Mutational analysis of a minibinder against heat shock factor 2-binding protein-like

The target was heat shock factor 2-binding protein-like from Boreoeutheria.

Target sequence, possibly a single domain of the protein: IVSLLLDLERKEQELEQLRMDCEHFKARLETVQADSRREKKEKLALRQQLNEAKQQLLQQAEYCTEMGAAACTLLWGVSSSEDVVKAILGGDKALKFFNITGQTMESFVKSLDGDVKELDSDENQFVFALAGIVTSKSFF

Starting sequence of the 63-residue minibinder: NYPMIILYAMHALVSIHDGDSRGAREFIRLARQALAASDDPEEDRQAARRFIDYADQLLRKAQ

This is the structural model for those sequences.
Amino acid sequence: IVSLLLDLERKEQELEQLRMDCEHFKARLETVQADSRREKKEKLALRQQLNEAKQQLLQQAEYCTEMGAAACTLLWGVSSSEDVVKAILGGDKALKFFNITGQTMESFVKSLDGDVKELDSDENQFVFALAGIVTSKSFF
Amino acid sequence: NYPMIILYAMHALVSIHDGDSRGAREFIRLARQALAASDDPEEDRQAARRFIDYADQLLRKAQ
Repeated sequence: IVSLLLDLERKEQELEQLRMDCEHFKARLETVQADSRREKKEKLALRQQLNEAKQQLLQQAEYCTEMGAAACTLLWGVSSSEDVVKAILGGDKALKFFNITGQTMESFVKSLDGDVKELDSDENQFVFALAGIVTSKSFF
Repeated sequence: NYPMIILYAMHALVSIHDGDSRGAREFIRLARQALAASDDPEEDRQAARRFIDYADQLLRKAQ
């Protein structure tokens, strides 16, 4: 009888320790779950910000291509006049222009990677205008 | 050399834009000939070949 009462008391102590352990693990699980939910929300917000930044960069690249093609087409058209070329590219402007043109040619050549655009695309209108400037006797 | 190769390819592009397919083919031929004779670094030769191939593909698209 006494040994059974001692065994019962030991089992009660073991149950209380297990209850305490379960409460500690439950509290830790709730903390990890809350952190996981917060991190998931932050990740989604960052993905949305990244997508918005990518769309802005694509729009800016399109604007730069369109403006570059327009500027090069205008320069190509006026390049037949030696007097106009001298006025536009006088002083330090000629060096800056040729450096930018050279960098643009190199960047475009590297970007070609087998991708053929439509003839009326902004990319190819820029390419045609740049080729016209480069082949013009007035500039080179 | 590399600049001359690119210049021929640029003349081909101008000929494509102007609708001069015969001129474009001749400039592509000259560009390929200059590439074959080139002793430029391999990186530059590969870039030049890609540009010539692009011009050639645009010419086929325009015809």

All structures and binding outcomes were computational predictions, and none was measured experimentally.

The first candidate carried L58F, in helix 3 of the binder. With this mutation, affinity was predicted to decrease sharply relative to the starting design, which served as the parent (the best design so far). Leu58 had rested against target Leu119, Asn124 and Phe128, whereas the Phe58 binder could not be placed reliably on the target. Both side chains are hydrophobic, so the size or shape of the ring may have been the obstacle.

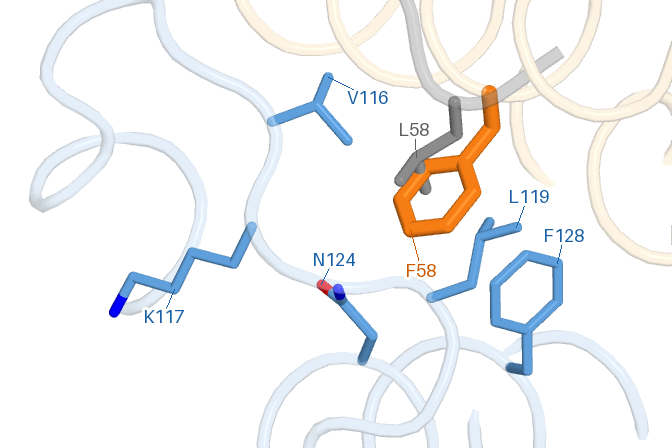
L58F near target Leu119, Asn124 and Phe128, with the old side chain in gray, the new one in orange and target residues in blue. Here and below, any dashes link polar atoms that lie close in one sampled model; the description keeps to bonds found in a majority of the models.

The complex formed by the target and the binder bearing K61G was predicted to be looser than with the parent. Lys61, in helix 3, had touched target Val116 and formed a salt bridge with target Glu118, while glycine made no lasting contact. Loss of the charge pair was a plausible cause, perhaps compounded by the low helix propensity of glycine.

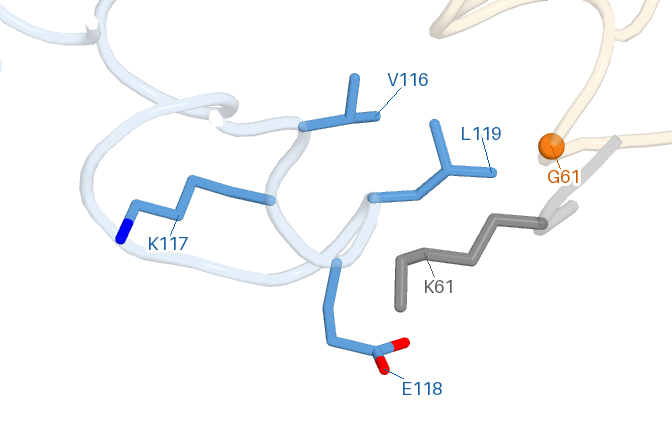
K61G beside target Val116, Lys117, Glu118 and Leu119.

I16V/F27Y made predicted binding stronger. In helix 1, the smaller Val16 lay against target Phe128 as Ile16 had, and in helix 2 neither Phe27 nor Tyr27 engaged the target consistently. New contacts arose elsewhere, with binder Leu7, Arg50 and Lys61 reaching target Phe98, Lys110 and Leu119, respectively. The helices may have settled differently, but the gain could not be assigned to either mutation alone. This candidate became the parent.

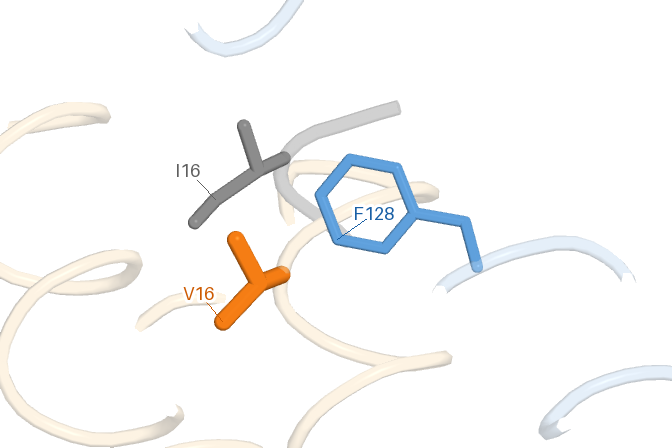
I16V beside target Phe128.

With I6M/Q57L on the binder, computed binding went up relative to the parent. Ile6, in helix 1, had only grazed target Gly102, whereas the longer methionine settled against it, as suits a surface left open by the absence of a side chain. In helix 3, Leu57 kept the contact of Gln57 with target Val116 and gave that residue a nonpolar partner. Either change could have helped, although binder Lys61 lost contact with target Leu119. Both mutations were carried forward into the new parent.

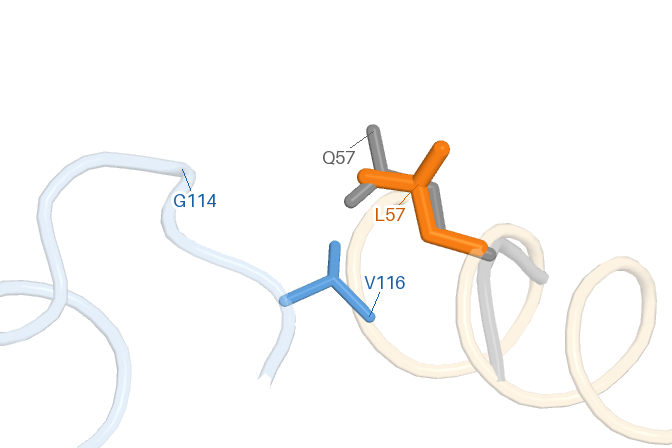
Q57L near target Gly114 and Val116.

Given M10I/L58V, modelled binding to the target dropped steeply. Met10, in helix 1, had lain among target Phe98, Met105, Ala131 and Val134, and binder Leu58 against target Leu119, Asn124 and Phe128. The candidate had no dependable bound arrangement. Both replacements were shorter and β-branched, which may have left these surfaces poorly covered, but their effects could not be separated.

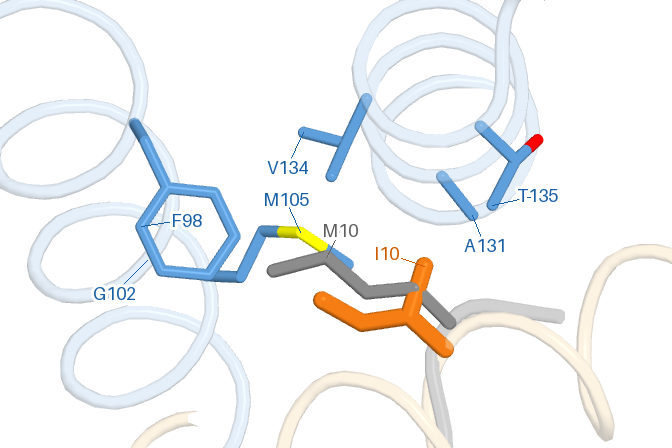
M10I among target Phe98, Met105, Ala131 and Val134.

Against the parent, M10I/A62N was predicted to bind far more weakly. It combined the same replacement of binder Met10 with a polar residue near the end of helix 3, where Ala62 had only brushed target Leu119. No well-defined complex emerged. The more extensive contacts of Met10 made it the likelier source of the loss, although Asn62 could also have contributed.

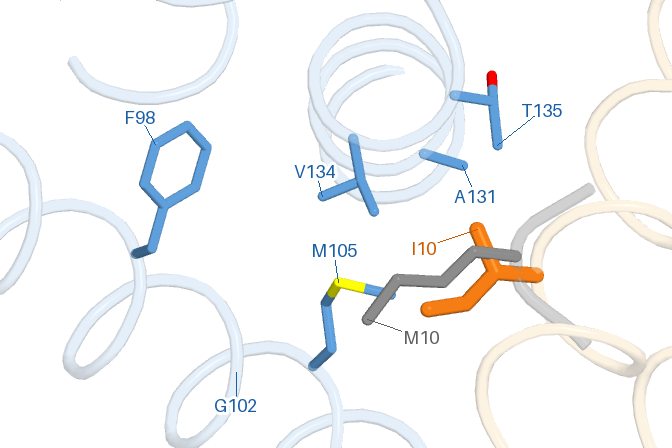
M10I with target Phe98, Gly102, Met105 and Val134.

In the case of L57V/K61E, affinity was expected to decrease greatly. In the parent, Leu57 touched target Val116, and Lys61 ran along target Val116, Lys117 and Glu118, pairing with the charge of the last. The candidate's position on the target was uncertain. Repulsion between binder Glu61 and target Glu118 was a reasonable explanation, and the shorter reach of valine may have added to it.

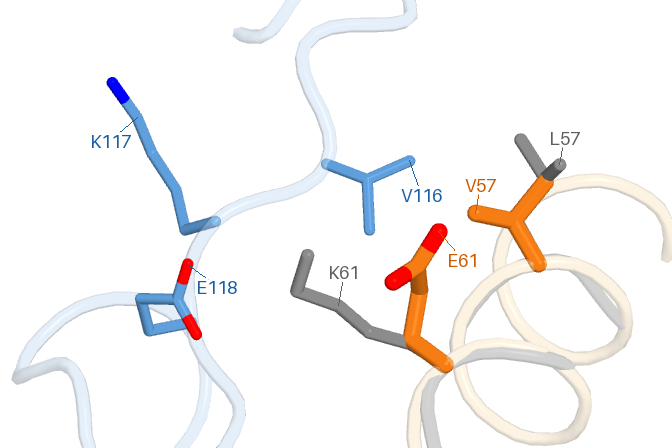
L57V/K61E overlaid on the parent's pose, near target Val116, Lys117 and Glu118.

The complex with the M10I/L58F binder was computed to be much looser than that of the parent. The mutations altered both the helix 1 contact around target Met105 and the helix 3 contact around target Phe128, and no reliable binding mode was found. This agreed with the result for L58F alone and so revealed little about Ile10.

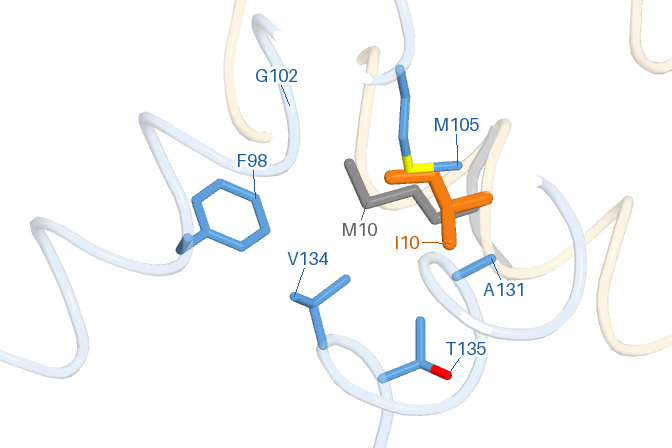
M10I overlaid on the parent's pose, among target Phe98, Met105, Ala131 and Val134.

L7N/M10I made modelled binding weaker. Leu7, in helix 1, had lain against target Phe98 and Phe140, and the polar Asn7 held neither ring. Binder Ile10 retained target Met105, Ala131 and Val134 but also lost Phe98. Among other shifts, binder Leu13 left target Val127 and Phe128, while binder Tyr54 gained Val127. Poorer coverage of the aromatic residues probably contributed. Because Ile10 was compatible with a defined complex here, the larger losses in earlier M10I candidates may have depended partly on the accompanying mutations.

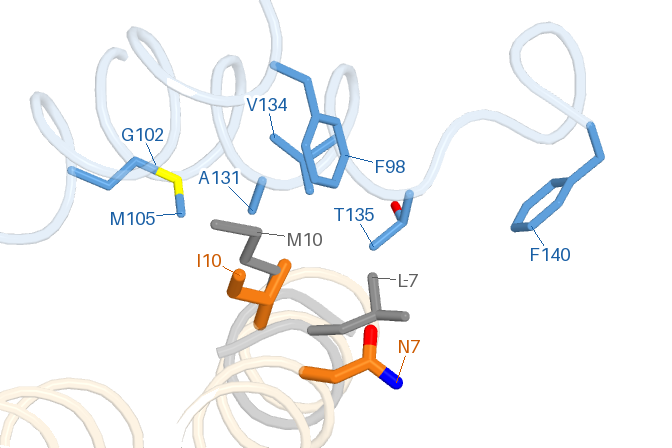
L7N/M10I near target Phe98, Met105, Ala131, Val134 and Phe140.

With P3A/M10V on the binder, predicted binding fell far below that of the parent. Pro3, at the start of helix 1, had made only glancing contact with target Phe98, and Ala3 made no consistent contact. Binder Val10 touched target Met105, Ala131 and Thr135 but no longer reached Phe98 or Val134. Binder Leu7 and Leu13 also lost target Phe140 and Phe128, respectively. Valine appeared too short for this hydrophobic site, though it was not tested alone.

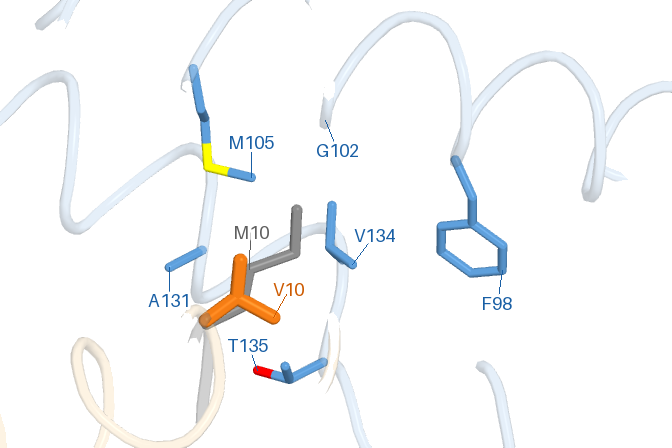
M10V among target Phe98, Met105, Ala131, Val134 and Thr135.

Given V14L/K61V, computed binding dropped markedly. In helix 1, Val14 had touched target Ala131, and the larger leucine added target Trp76, Gly132 and Thr135. Binder Val61 kept target Val116 but lost Lys117 and the Glu118 salt bridge, and binder Leu7 and Leu13 again parted from target Phe140 and Phe128. The missing charge pair may have outweighed the added contacts, or Leu14 may itself have wedged helix 1 away from the surface.

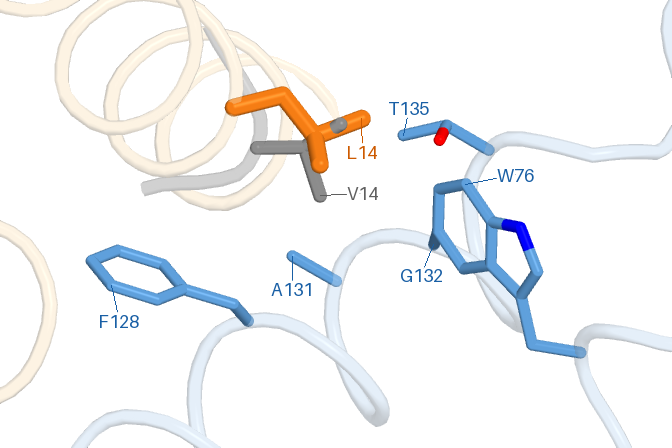
V14L near target Trp76, Ala131, Gly132 and Thr135.

Compared with the parent, L58Y was a far weaker binder in the prediction. The fit of Leu58 against target Leu119, Asn124 and Phe128 gave way to a poorly determined complex. Together with L58F, this single mutation suggested that the site did not readily accommodate an aromatic ring, with or without a hydroxyl group.

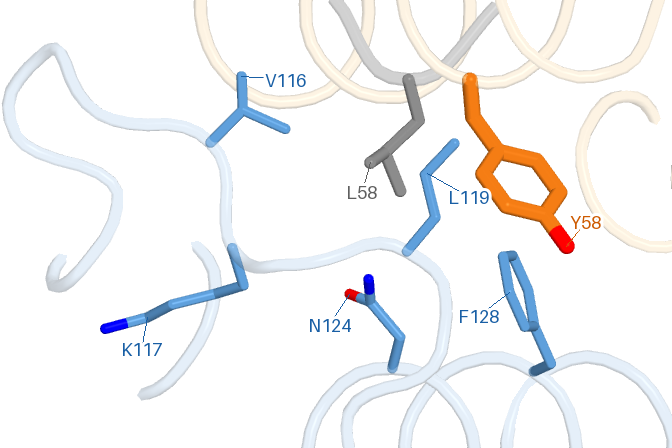
L58Y near target Leu119, Asn124 and Phe128.

With L7I/L57I, affinity for the target was predicted to decrease. Binder Ile7 lost target Phe98 and Phe140 and only skimmed Thr135, whereas binder Ile57 remained on target Val116. Binder Lys61 shifted its packing from target Lys117 and Glu118 to Leu119. As leucine and isoleucine are isomers, the result pointed to side-chain shape, most visibly at position 7.

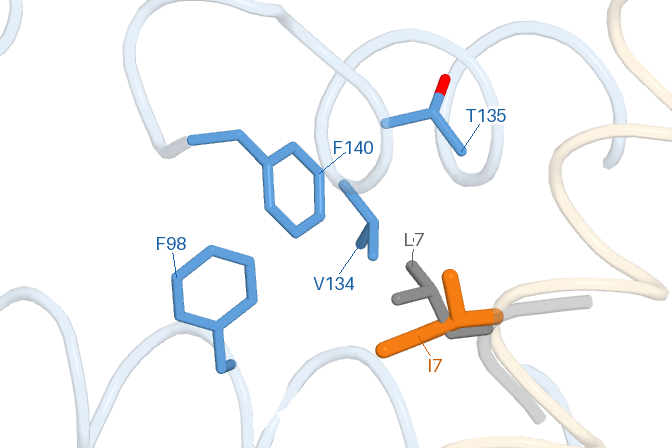
L7I near target Phe98, Val134, Thr135 and Phe140.

The complex formed by the binder bearing M10L/L13A was modelled as much looser than the parent's. Leu10 kept target Met105, Ala131 and Val134 but fell short of Phe98. One turn along helix 1, Leu13 had covered target Val127, Phe128 and Ala131, while alanine scarcely reached the latter two. Binder Leu58 also lost target Leu119 and Phe128, suggesting that thinner packing on helix 1 had affected helix 3 as well.

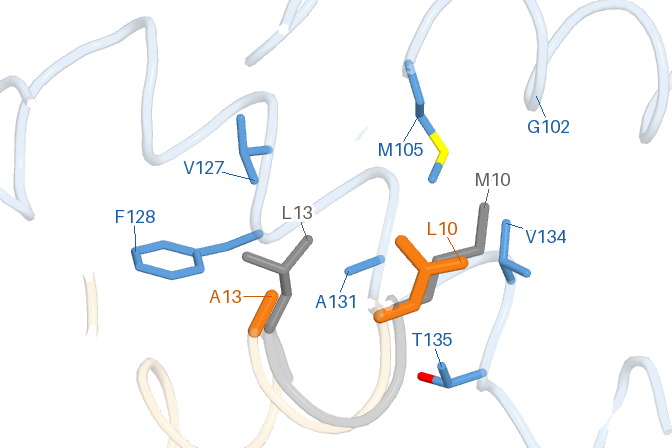
M10L/L13A near target Met105, Val127, Phe128, Ala131 and Val134.

F51H/Y54D made predicted binding far weaker. In helix 3, Phe51 had contacted target Met105 and Val109, and Tyr54 had lain on target Val109 and Leu112 while hydrogen-bonding to Asn124. The candidate could not be positioned with confidence. Placing polar and charged groups against this largely nonpolar patch was probably costly, although the share of each mutation was unknown.

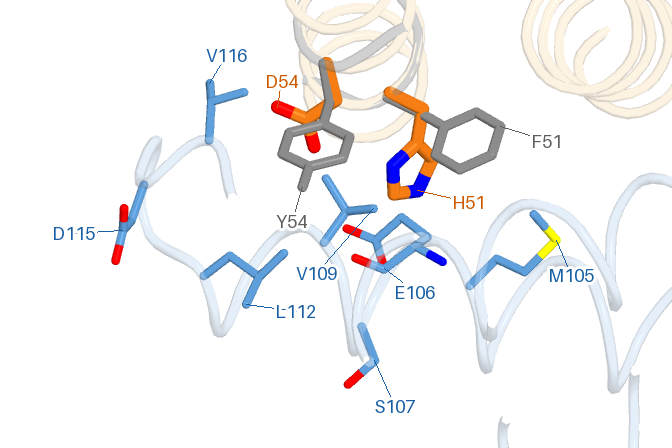
F51H/Y54D overlaid on the parent's pose, near target Met105, Val109, Leu112 and Val116.

With M10L/L13I on the binder, expected binding was far down on the parent. No trustworthy complex was obtained, so the fate of the contacts made by Met10 and Leu13, including those with target Phe98 and Phe128, could not be followed. Both replacements preserved hydrophobicity and approximate volume, implying that this part of helix 1 also depended on shape.

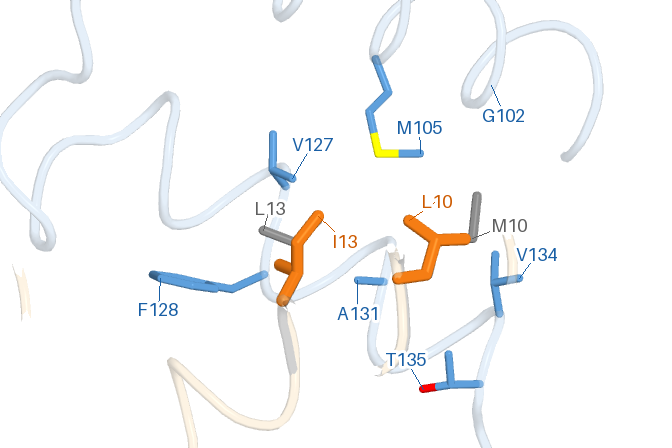
M10L/L13I near target Met105, Val127, Phe128, Ala131 and Val134.

Given V16L/L58R, modelled binding dropped sharply. Binder Val16 and Leu58 had both met target Phe128, from different helices, and the candidate had no clear bound orientation. Arginine brought a long, charged side chain to a mostly hydrophobic site, and Leu16 may have added crowding. The loss was consistent with every other replacement of Leu58.

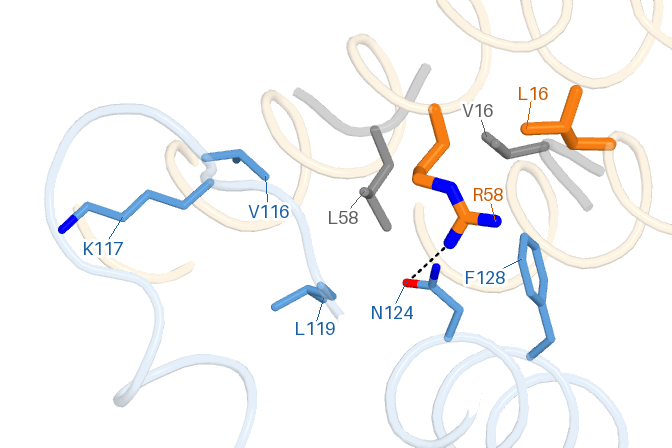
V16L/L58R near target Leu119, Asn124 and Phe128.

Against the parent, F51L was predicted to bind more strongly. Binder Leu51 kept the contact with target Met105 but gave up Val109, and binder Tyr54 lost target Val116. These contacts did not explain the gain, although a smaller side chain that remained nonpolar may have seated more easily. This candidate became the parent.

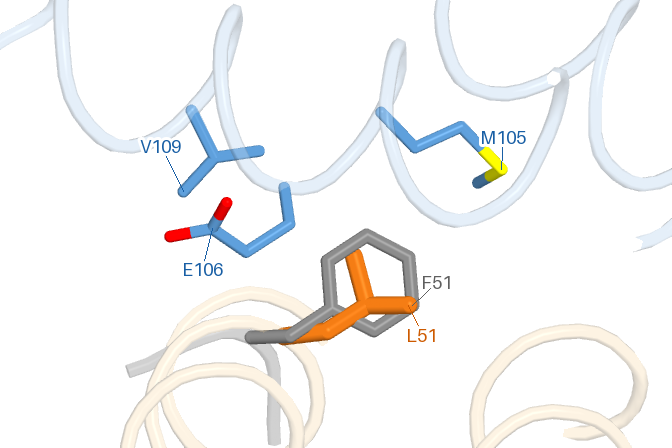
F51L near target Met105, Glu106 and Val109.

In the case of P3R, affinity was expected to stay about the same. Pro3 had barely reached target Phe98, whereas Arg3 lay against both target Leu95 and Phe98. Any benefit may have been offset by the cost of holding a flexible, charged side chain against nonpolar residues. The parent was retained.

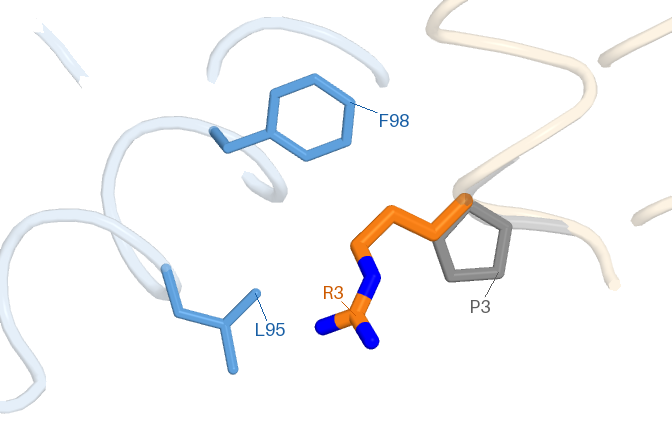
P3R near target Leu95 and Phe98.

The best design overall carried I6M/I16V/F27Y/F51L/Q57L. It was predicted to bind far more strongly than the starting design, and its interface was modelled with confidence.

Final sequence: NYPMIMLYAMHALVSVHDGDSRGAREYIRLARQALAASDDPEEDRQAARRLIDYADLLLRKAQ

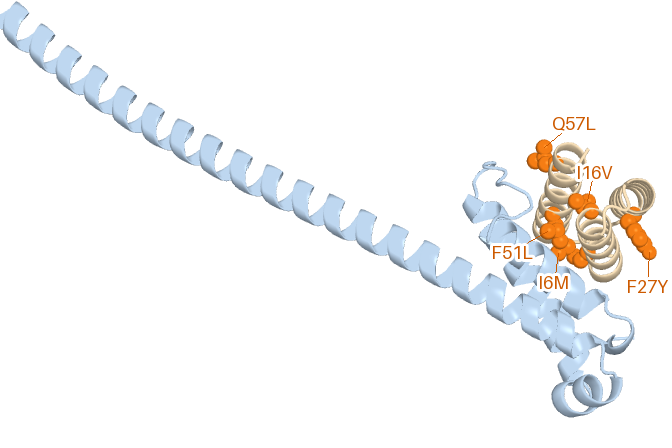
The whole final complex, with the target in pale blue, the binder in pale orange and side chains that differ from the starting design as orange spheres.

Taken together, the predictions favored a closely fitted hydrophobic face built from binder helices 1 and 3. On helix 1, they favored Leu7 against target Phe98, the long, unbranched Met10 among target Phe98, Met105, Ala131 and Val134, and Leu13 across target Val127, Phe128 and Ala131. The best design also placed Met6 over target Gly102, with compact valines at positions 14 and 16 against target Ala131 and Phe128. All of these preferences were inferred from paired mutations.

On helix 3, single mutations supported leucine at position 51 against target Met105, leucine at position 58 against target Leu119, Asn124 and Phe128, and a positively charged lysine at position 61 opposite target Glu118. Paired mutations supported the nonpolar Leu57 on target Val116, and Tyr54, which combined aromatic packing with a hydrogen bond to target Asn124. The predictions disfavored aromatic rings at binder position 58 and removal of Lys61. With less certainty about the individual causes, they also disfavored valine or arginine at position 58, polar replacements at positions 7, 51 and 54, and shortened or β-branched side chains at positions 7, 10 and 13, even when these remained hydrophobic.